User: The target is a DUF2513 domain-containing protein.

Target sequence: MQTDLEYLKGMLGVFIKAGGPLISANDLKKAGYEISSDKGLFHYYQLIERGYISNHFLEIGDPKKLGLTIGLNEIREWPANVRLTSSGQEFAETLQQKDVFEKLKTISDQPLSVLKDVGVELLKSYAKKKFGLSD

Starting minibinder: SRKEAAREDAREAIELIREWLAELREPPTAEELEDMKYFVYQFAFNILQFAPPEDKDRARELMRRIARARTAEEVRELLEETDELREELERQ

Here is the predicted structure of the unmutated complex.
């Protein structure tokens, strides 16, 4: 399965559009991003591995504490409280800017860390141009 | 709303936790005990999020007791006490 940047934009958009600092796996599921599905799991695991998702204790890296898997069953969802880390927020914001997102799609085969770094630089460049940040 | 979302999450969490606990062999491993404590703690945290101001300390006390629990029996008792609080608050 390959990274679908449109899917990631939508999934991370749920965090961005939330009215508070935390969401749950149910919020993602209601928006169409079921993290226990094959596609959801593939993309959510990448976010976990990059440290872009944490719980309210700021713990990262453990799927059990981030809304996946309870007990001995295969992968299941449970409504853990989750948030974007600062790195996750930066990445999510690069996907929300239309011009940046379209350029990132042309290199969507790159690791998420590369996409984030490129996206942040593009976002800075477009922000400077758009807001006339000159003296 | 955030409160309504936390209320719905709490209802689902208690069902999932009970299903999981019913599947565990006794005695649980040390890792399973820590997982039990984590899940029940998060259930209490969901209650804290929707509890009215005058009841938030009740949820916080349960969270402290869950964090200090040393046995599966204690965690199972705390799950039931926490669910009793949830049911009480949902009737308000």
């Amino acid at each position: 399965m390959q990274t679908d940047l449109e899917y990631l934009k939508g999934m991370l958009g749920v965090f961005i559009k939330a009215g508070g600092p935390l969401i749950s796996a149910n919020d993602l599921k209601k928006a169409g991003y079921e993290i226990s599905s094959d596609k959801g799991l593939f993309h959510y695991y990448q976010l976990i591995e990059r440290g872009y998702i944490s719980n309210h204790f700021l713990e990262i890296g453990d799927p059990k504490k981030l809304g996946l898997t309870i007990g001995l069953n295969e992968i299941r969802e449970w409504p853990a409280n989750v948030r974007l880390t600062s790195s996750g927020q930066e990445f999510a914001e690069t996907l929300q800017q239309k011009d940046v997102f379209e350029k990132l799609k042309t290199i969507s085969d790159q690791p998420l860390s590369v996409l984030k770094d490129v996206g942040v630089e593009l976002l800075k460049s477009y922000a400077k141009k758009k807001f006339g940040l000159s003296d | 709303s955030r409160k309504e979302a936390a209320r719905e999450d709490a209802r689902e969490a208690i069902e999932l936790i009970r299903e999981w606990l019913a599947e565990l062999r006794e005695p649980p491993t040390a890792e399973e005990l820590e997982d039990m404590k984590y899940f029940v703690y998060q259930f209490a945290f969901n209650i804290l999020q929707f509890a009215p101001p005058e009841d938030k300390d009740r949820a916080r006390e349960l969270m402290r007791r869950i964090a200090r629990a040393r046995t599966a029996e204690e965690v199972r008792e705390l799950l039931e006490e926490t669910d009793e609080l949830r049911e009480e608050l949902e009737r308000q």

All structures and outcomes here are model predictions, not experimental results. What do the binder mutations F39I and Y41N do?

Model: Predicted affinity falls. Ile39 keeps Phe39's contact with target Trp78 but loses target Ile70, and Asn41 gives up Tyr41's packing against target Phe57. The smaller side chains may cover this nonpolar surface less well. The starting design remains the reference.

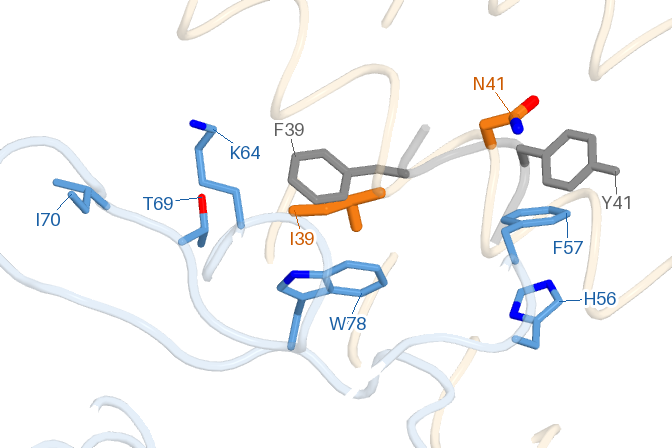
F39I and Y41N near target Phe57, Ile70 and Trp78, with old side chains gray, new ones orange and target residues blue. Dashes in these pictures mark polar contacts in a single prediction; the text goes by what most predictions agree on, which may be fewer bonds.

User: What about D9N with W20L?

Model: This mutant is far less likely to bind, by the model. In the reference, Asp9 hydrogen-bonds to target Ser24 and Asn26, while Trp20 lies against target Ile70 and Gly71. The mutant cannot be placed reliably, so its contacts offer no explanation.

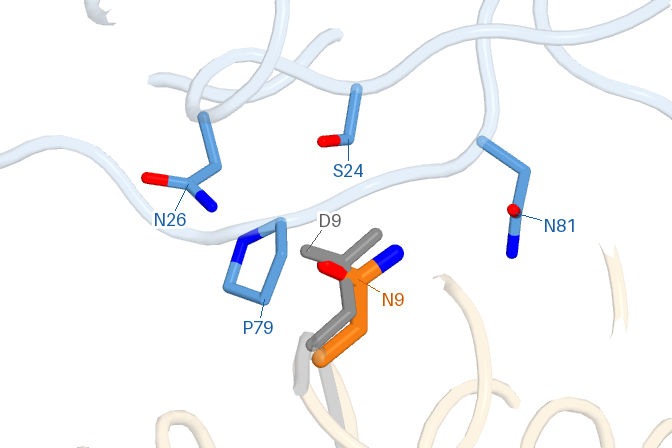
D9N beside target Ser24, Asn26 and Pro79.

User: And L16A with Y38H?

Model: The pair lowers predicted affinity. Ala16 loses leucine's contact with target Trp78. His38 still meets target Lys65, but lacks tyrosine's hydrogen bonds and its contact with Trp78. Both mutations withdraw from that large aromatic ring, a plausible cost.

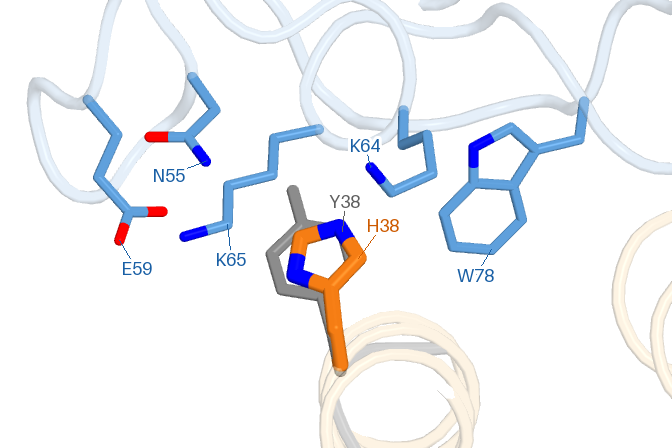
Y38H near target Asn55, Lys65 and Trp78.

User: How does Q42N fare?

Model: Predicted affinity rises, and this becomes the reference. On the binder's second helix, Asn42 stays against target Trp78 and trades glutamine's hydrogen bond to target His56 for bonds to the backbone and side chain of target Asn81. The shorter amide seems to fit better.

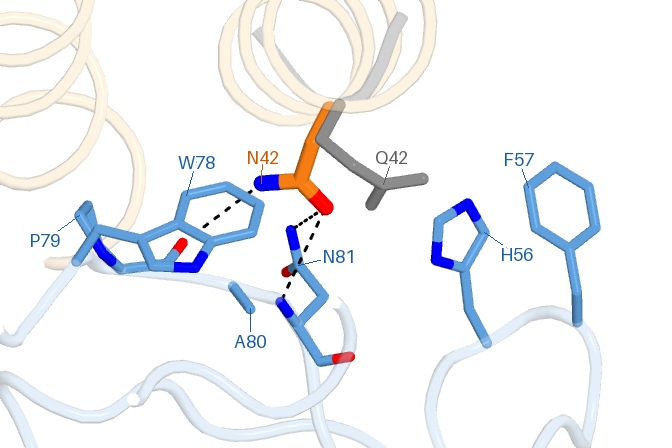
Q42N among target His56, Trp78 and Asn81.

User: What happens with L16F and Q49R?

Model: The mutant is more likely to bind, by the model, and both mutations carry forward. Phe16 keeps leucine's contact with target Trp78 and adds target Thr69, while Arg49 preserves the hydrogen bond to target Asn81. Binder Trp20 and Phe39 lose target Ile70. The broader ring may compensate, though neither mutation is tested alone.

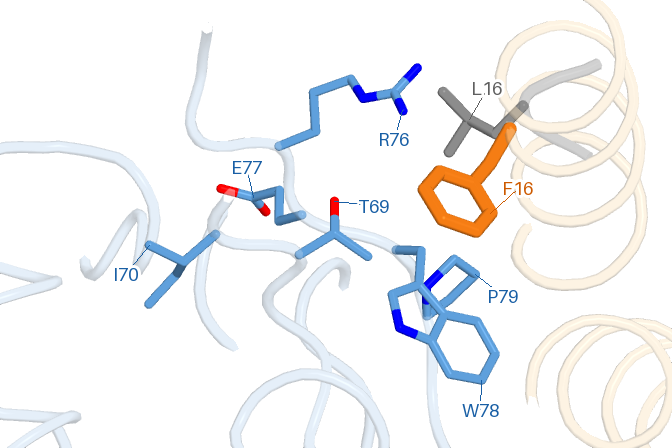
L16F beside target Thr69 and Trp78.

User: What of E8N, D9Q, E23R and Y41N together?

Model: Predicted affinity falls sharply. Asn8 loses the salt bridge to target Lys30, and Gln9 bonds to target Asn81 instead of Ser24 and Asn26. Arg23 pairs with target Glu74 but puts a positive charge beside target Arg76, Glu23's former partner. Asn41 only grazes target Phe57. Disrupted polar pairing along the binder's first helix probably contributes.

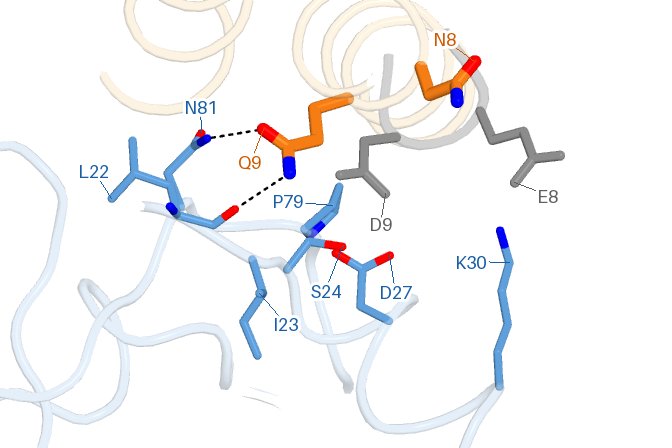
D9Q and E8N near target Ser24, Lys30 and Asn81.

User: And E8D with F45T?

Model: By the model, binding becomes less likely. Asp8 retains the salt bridge to target Lys30. Phe45 rests against target Leu22, His56 and Asn81, whereas the small Thr45 merely brushes His56 and Asn81, so lost packing is the likelier cause.

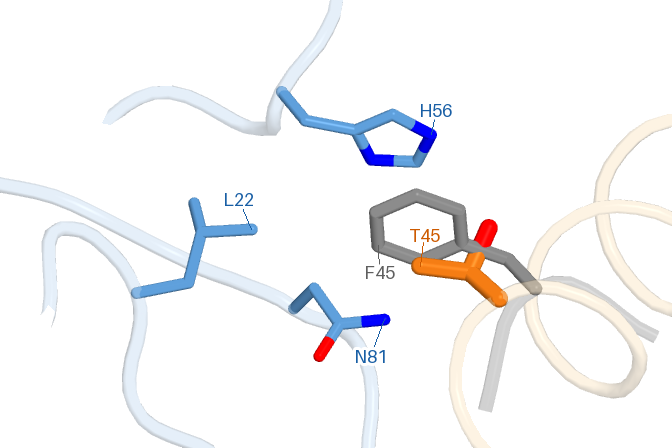
F45T facing target Leu22, His56 and Asn81.

User: What does M36L do?

Model: Predicted affinity is essentially unchanged, and the reference keeps Met36. Neither side chain makes lasting contact with the target from this spot on the second helix.

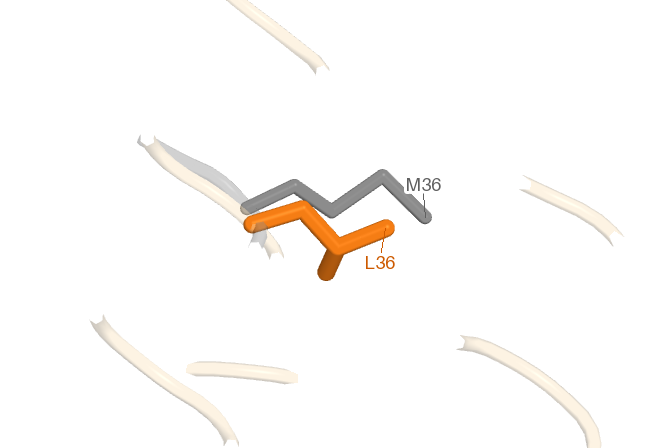
M36L, with no target residue close enough to show.

User: How about E12S with R86F?

Model: Predicted affinity rises, making this the reference. Ser12 touches target Pro79, as Glu12 does, and adds a hydrogen bond to target Asn26, which may suit a short hydroxyl side chain. Position 86, on the binder's fourth helix, has no stable target contact before or after, but its contribution cannot be excluded.

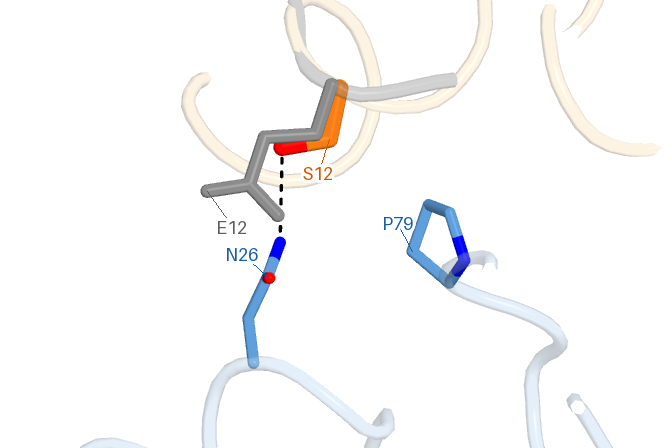
E12S beside target Asn26 and Pro79.

User: What comes of D9T and F45Y?

Model: The model makes this mutant much less likely to bind. Thr9 keeps aspartate's hydrogen bond to target Ser24 but not to Asn26. Tyr45 loses target His56, and binder Arg49 stops bonding to target Asn81. Either the missing carboxylate or the added ring hydroxyl could be responsible.

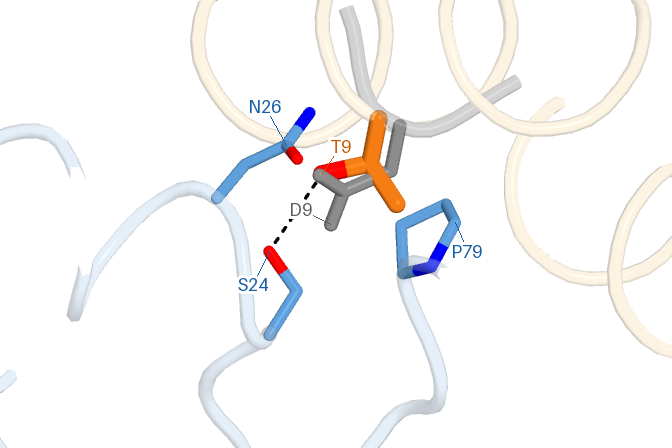
D9T near target Ser24, Asn26 and Pro79.

User: And A5N with F16M?

Model: There is a large fall in predicted affinity. Ala5 hardly reaches target Asp27, while Asn5 hydrogen-bonds to it and to target Lys30. Met16 keeps target Trp78 and swaps Thr69 for Ile70, Arg76 and Glu77. However, binder Asp9 and Ser12 lose their bonds to target Asn26, which may outweigh the new contacts.

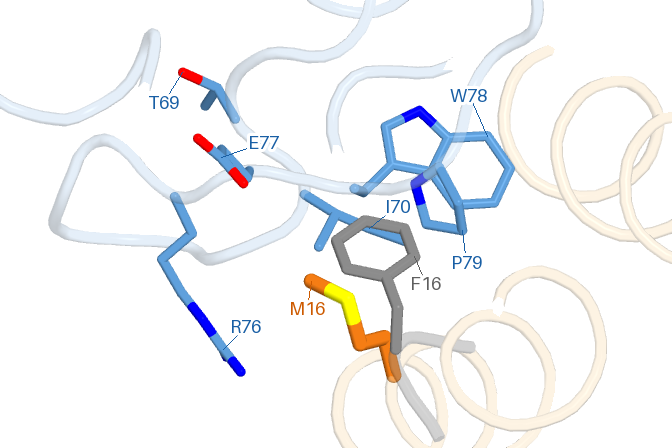
F16M among target Thr69, Ile70, Arg76 and Trp78.

User: How do F16Q, E19N, D35E and F45L fare?

Model: Predicted affinity drops steeply. Gln16 loses target Thr69, though it stays on Trp78 and bonds to Glu77's backbone, and Leu45 loses target Leu22. Glu35 preserves the salt bridge to target Lys64, while Asn19 gives up only a glancing contact with target Arg76. Removing the aromatic rings may matter most.

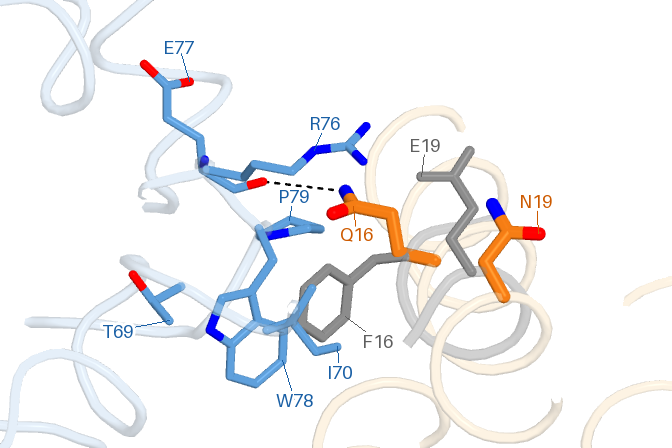
F16Q and E19N near target Thr69, Arg76, Glu77 and Trp78.

User: What about S12D, Y38F, F39Y and N42M?

Model: Binding is far less likely, by the model. Asp12 and Tyr39 keep their predecessors' contacts. Phe38 lacks tyrosine's hydrogen bonds to target Asn55 and the Lys65 backbone, and Met42 touches target Asn81 without asparagine's hydrogen bonding. Losing that amide may hurt, but the mutations' effects cannot be separated.

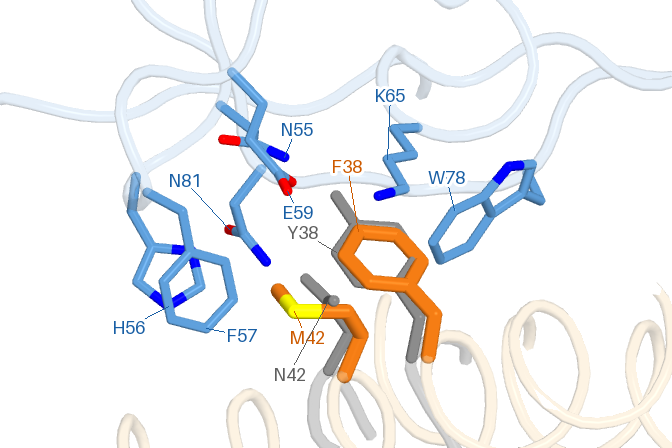
Y38F and N42M near target Asn55, Lys65, Trp78 and Asn81.

User: And F16Q with E31F?

Model: Predicted affinity falls a long way. Gln16 again exchanges target Thr69 for a bond to Glu77's backbone, and Phe31 forfeits the salt bridge to target Lys64. As in the other mutants that replace Phe16, binder Ser12 loses its bond to target Asn26, suggesting that the ring helps seat the first helix.

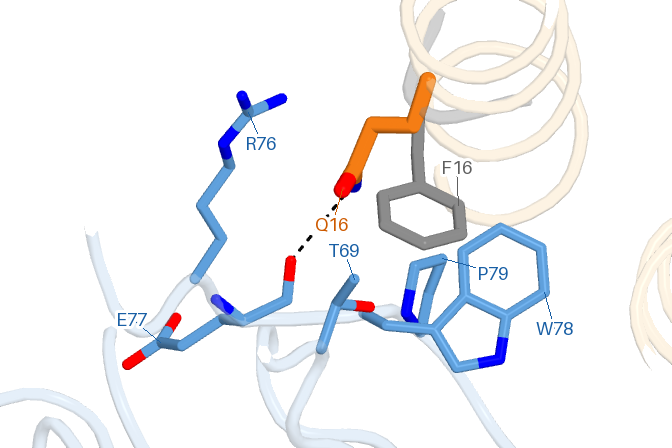
F16Q beside target Thr69, Glu77 and Trp78.

User: What do A13G, M36L, Y38F and Y41G do?

Model: They raise predicted affinity, and all enter the reference. Phe38 sheds tyrosine's hydrogen bonds but still nestles against target Phe57, Lys65 and Trp78. Gly13 loosens contact with target Pro79, Gly41 leaves target Phe57, and Leu36 stays off the interface. Binder Asn42 gains a hydrogen bond to Pro79's backbone, but the contacts, mostly losses, do not really explain the rise.

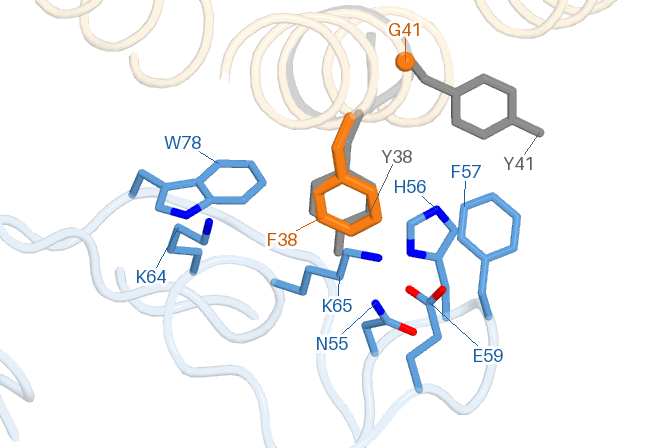
Y38F and Y41G near target Asn55, Phe57, Lys65 and Trp78.

User: How about G13R with F38K?

Model: This mutant is much less likely to bind, by the model. Arg13 adds a hydrogen bond to target Pro79's backbone. Lys38 keeps target Trp78 and bonds to Lys64's backbone, but loses Phe57 and Lys65. A positive charge near those target lysines probably substitutes poorly for a ring. Binder Arg2 also loses its salt bridge to target Asp27.

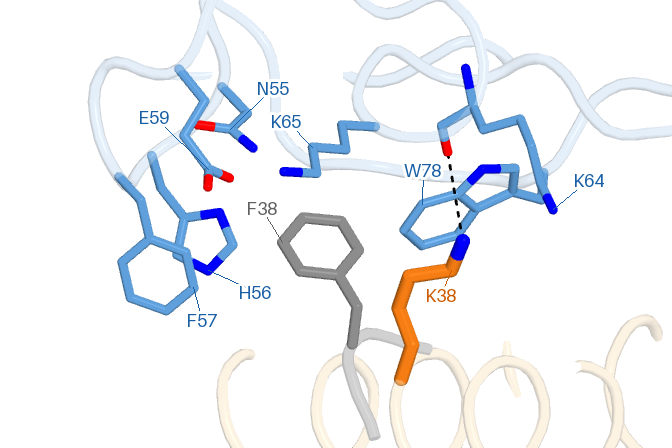
F38K among target Phe57, Lys64, Lys65 and Trp78.

User: And E8P?

Model: Predicted affinity falls. In the reference, Glu8 only skims target Asn26 and Lys30, and Pro8 skims Asn26 alone. That explains little, but proline lacks a backbone NH and may distort the first helix.

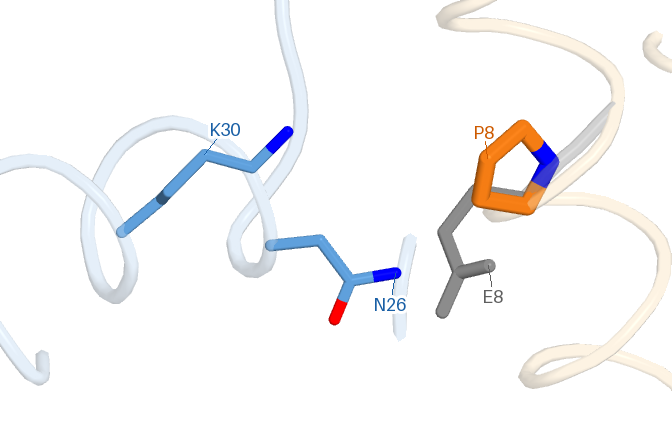
E8P near target Asn26 and Lys30.

User: Which design is best overall?

Model: It carries E12S, A13G, L16F, M36L, Y38F, Y41G, Q42N, Q49R and R86F. By the model, it is far more likely to bind than the starting design, and its interface is confidently predicted.

Its sequence: SRKEAAREDARSGIEFIREWLAELREPPTAEELEDLKFFVGNFAFNILRFAPPEDKDRARELMRRIARARTAEEVRELLEETDELFEELERQ

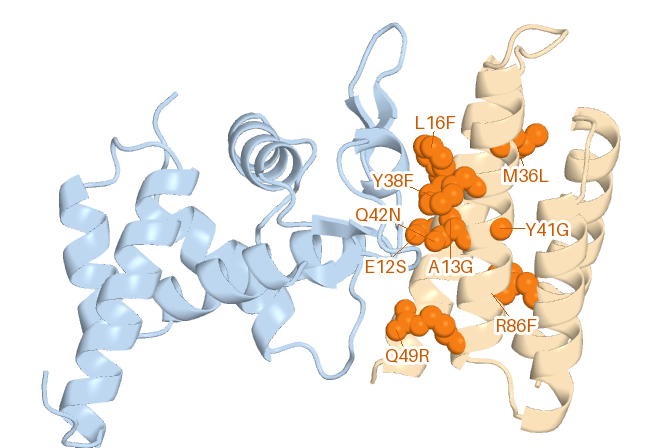
The final complex, with the target pale blue, the binder pale orange and side chains that differ from the start as orange spheres.

User: What does this target want from a binder?

Model: The predictions favor aromatic packing, with binder Phe16, Phe38 and Phe39 around target Trp78, and binder Phe45 against target Leu22, His56 and Asn81. The best design does without Tyr38's hydroxyl and Tyr41's ring.

They also favor short polar side chains. Binder Asn42, the only gain isolated as a single mutation, bonds to target Asn81, as do binder Asn46 and Arg49. Binder Asp9 bonds to target Ser24 and, along with binder Ser12, to target Asn26. Complementary charges complete the interface: binder Arg2 with target Asp27, binder Glu23 with target Arg76, and binder Glu31 and Asp35 with target Lys64.

The predictions disfavor replacing the binder's Asp9, shrinking its interface phenylalanines, or putting lysine at 38 or proline at 8, although most of that evidence comes from combined mutations. Extra hydrogen bonds do not reliably raise predicted affinity when they come at the expense of ring packing or the bonds to target Asn26.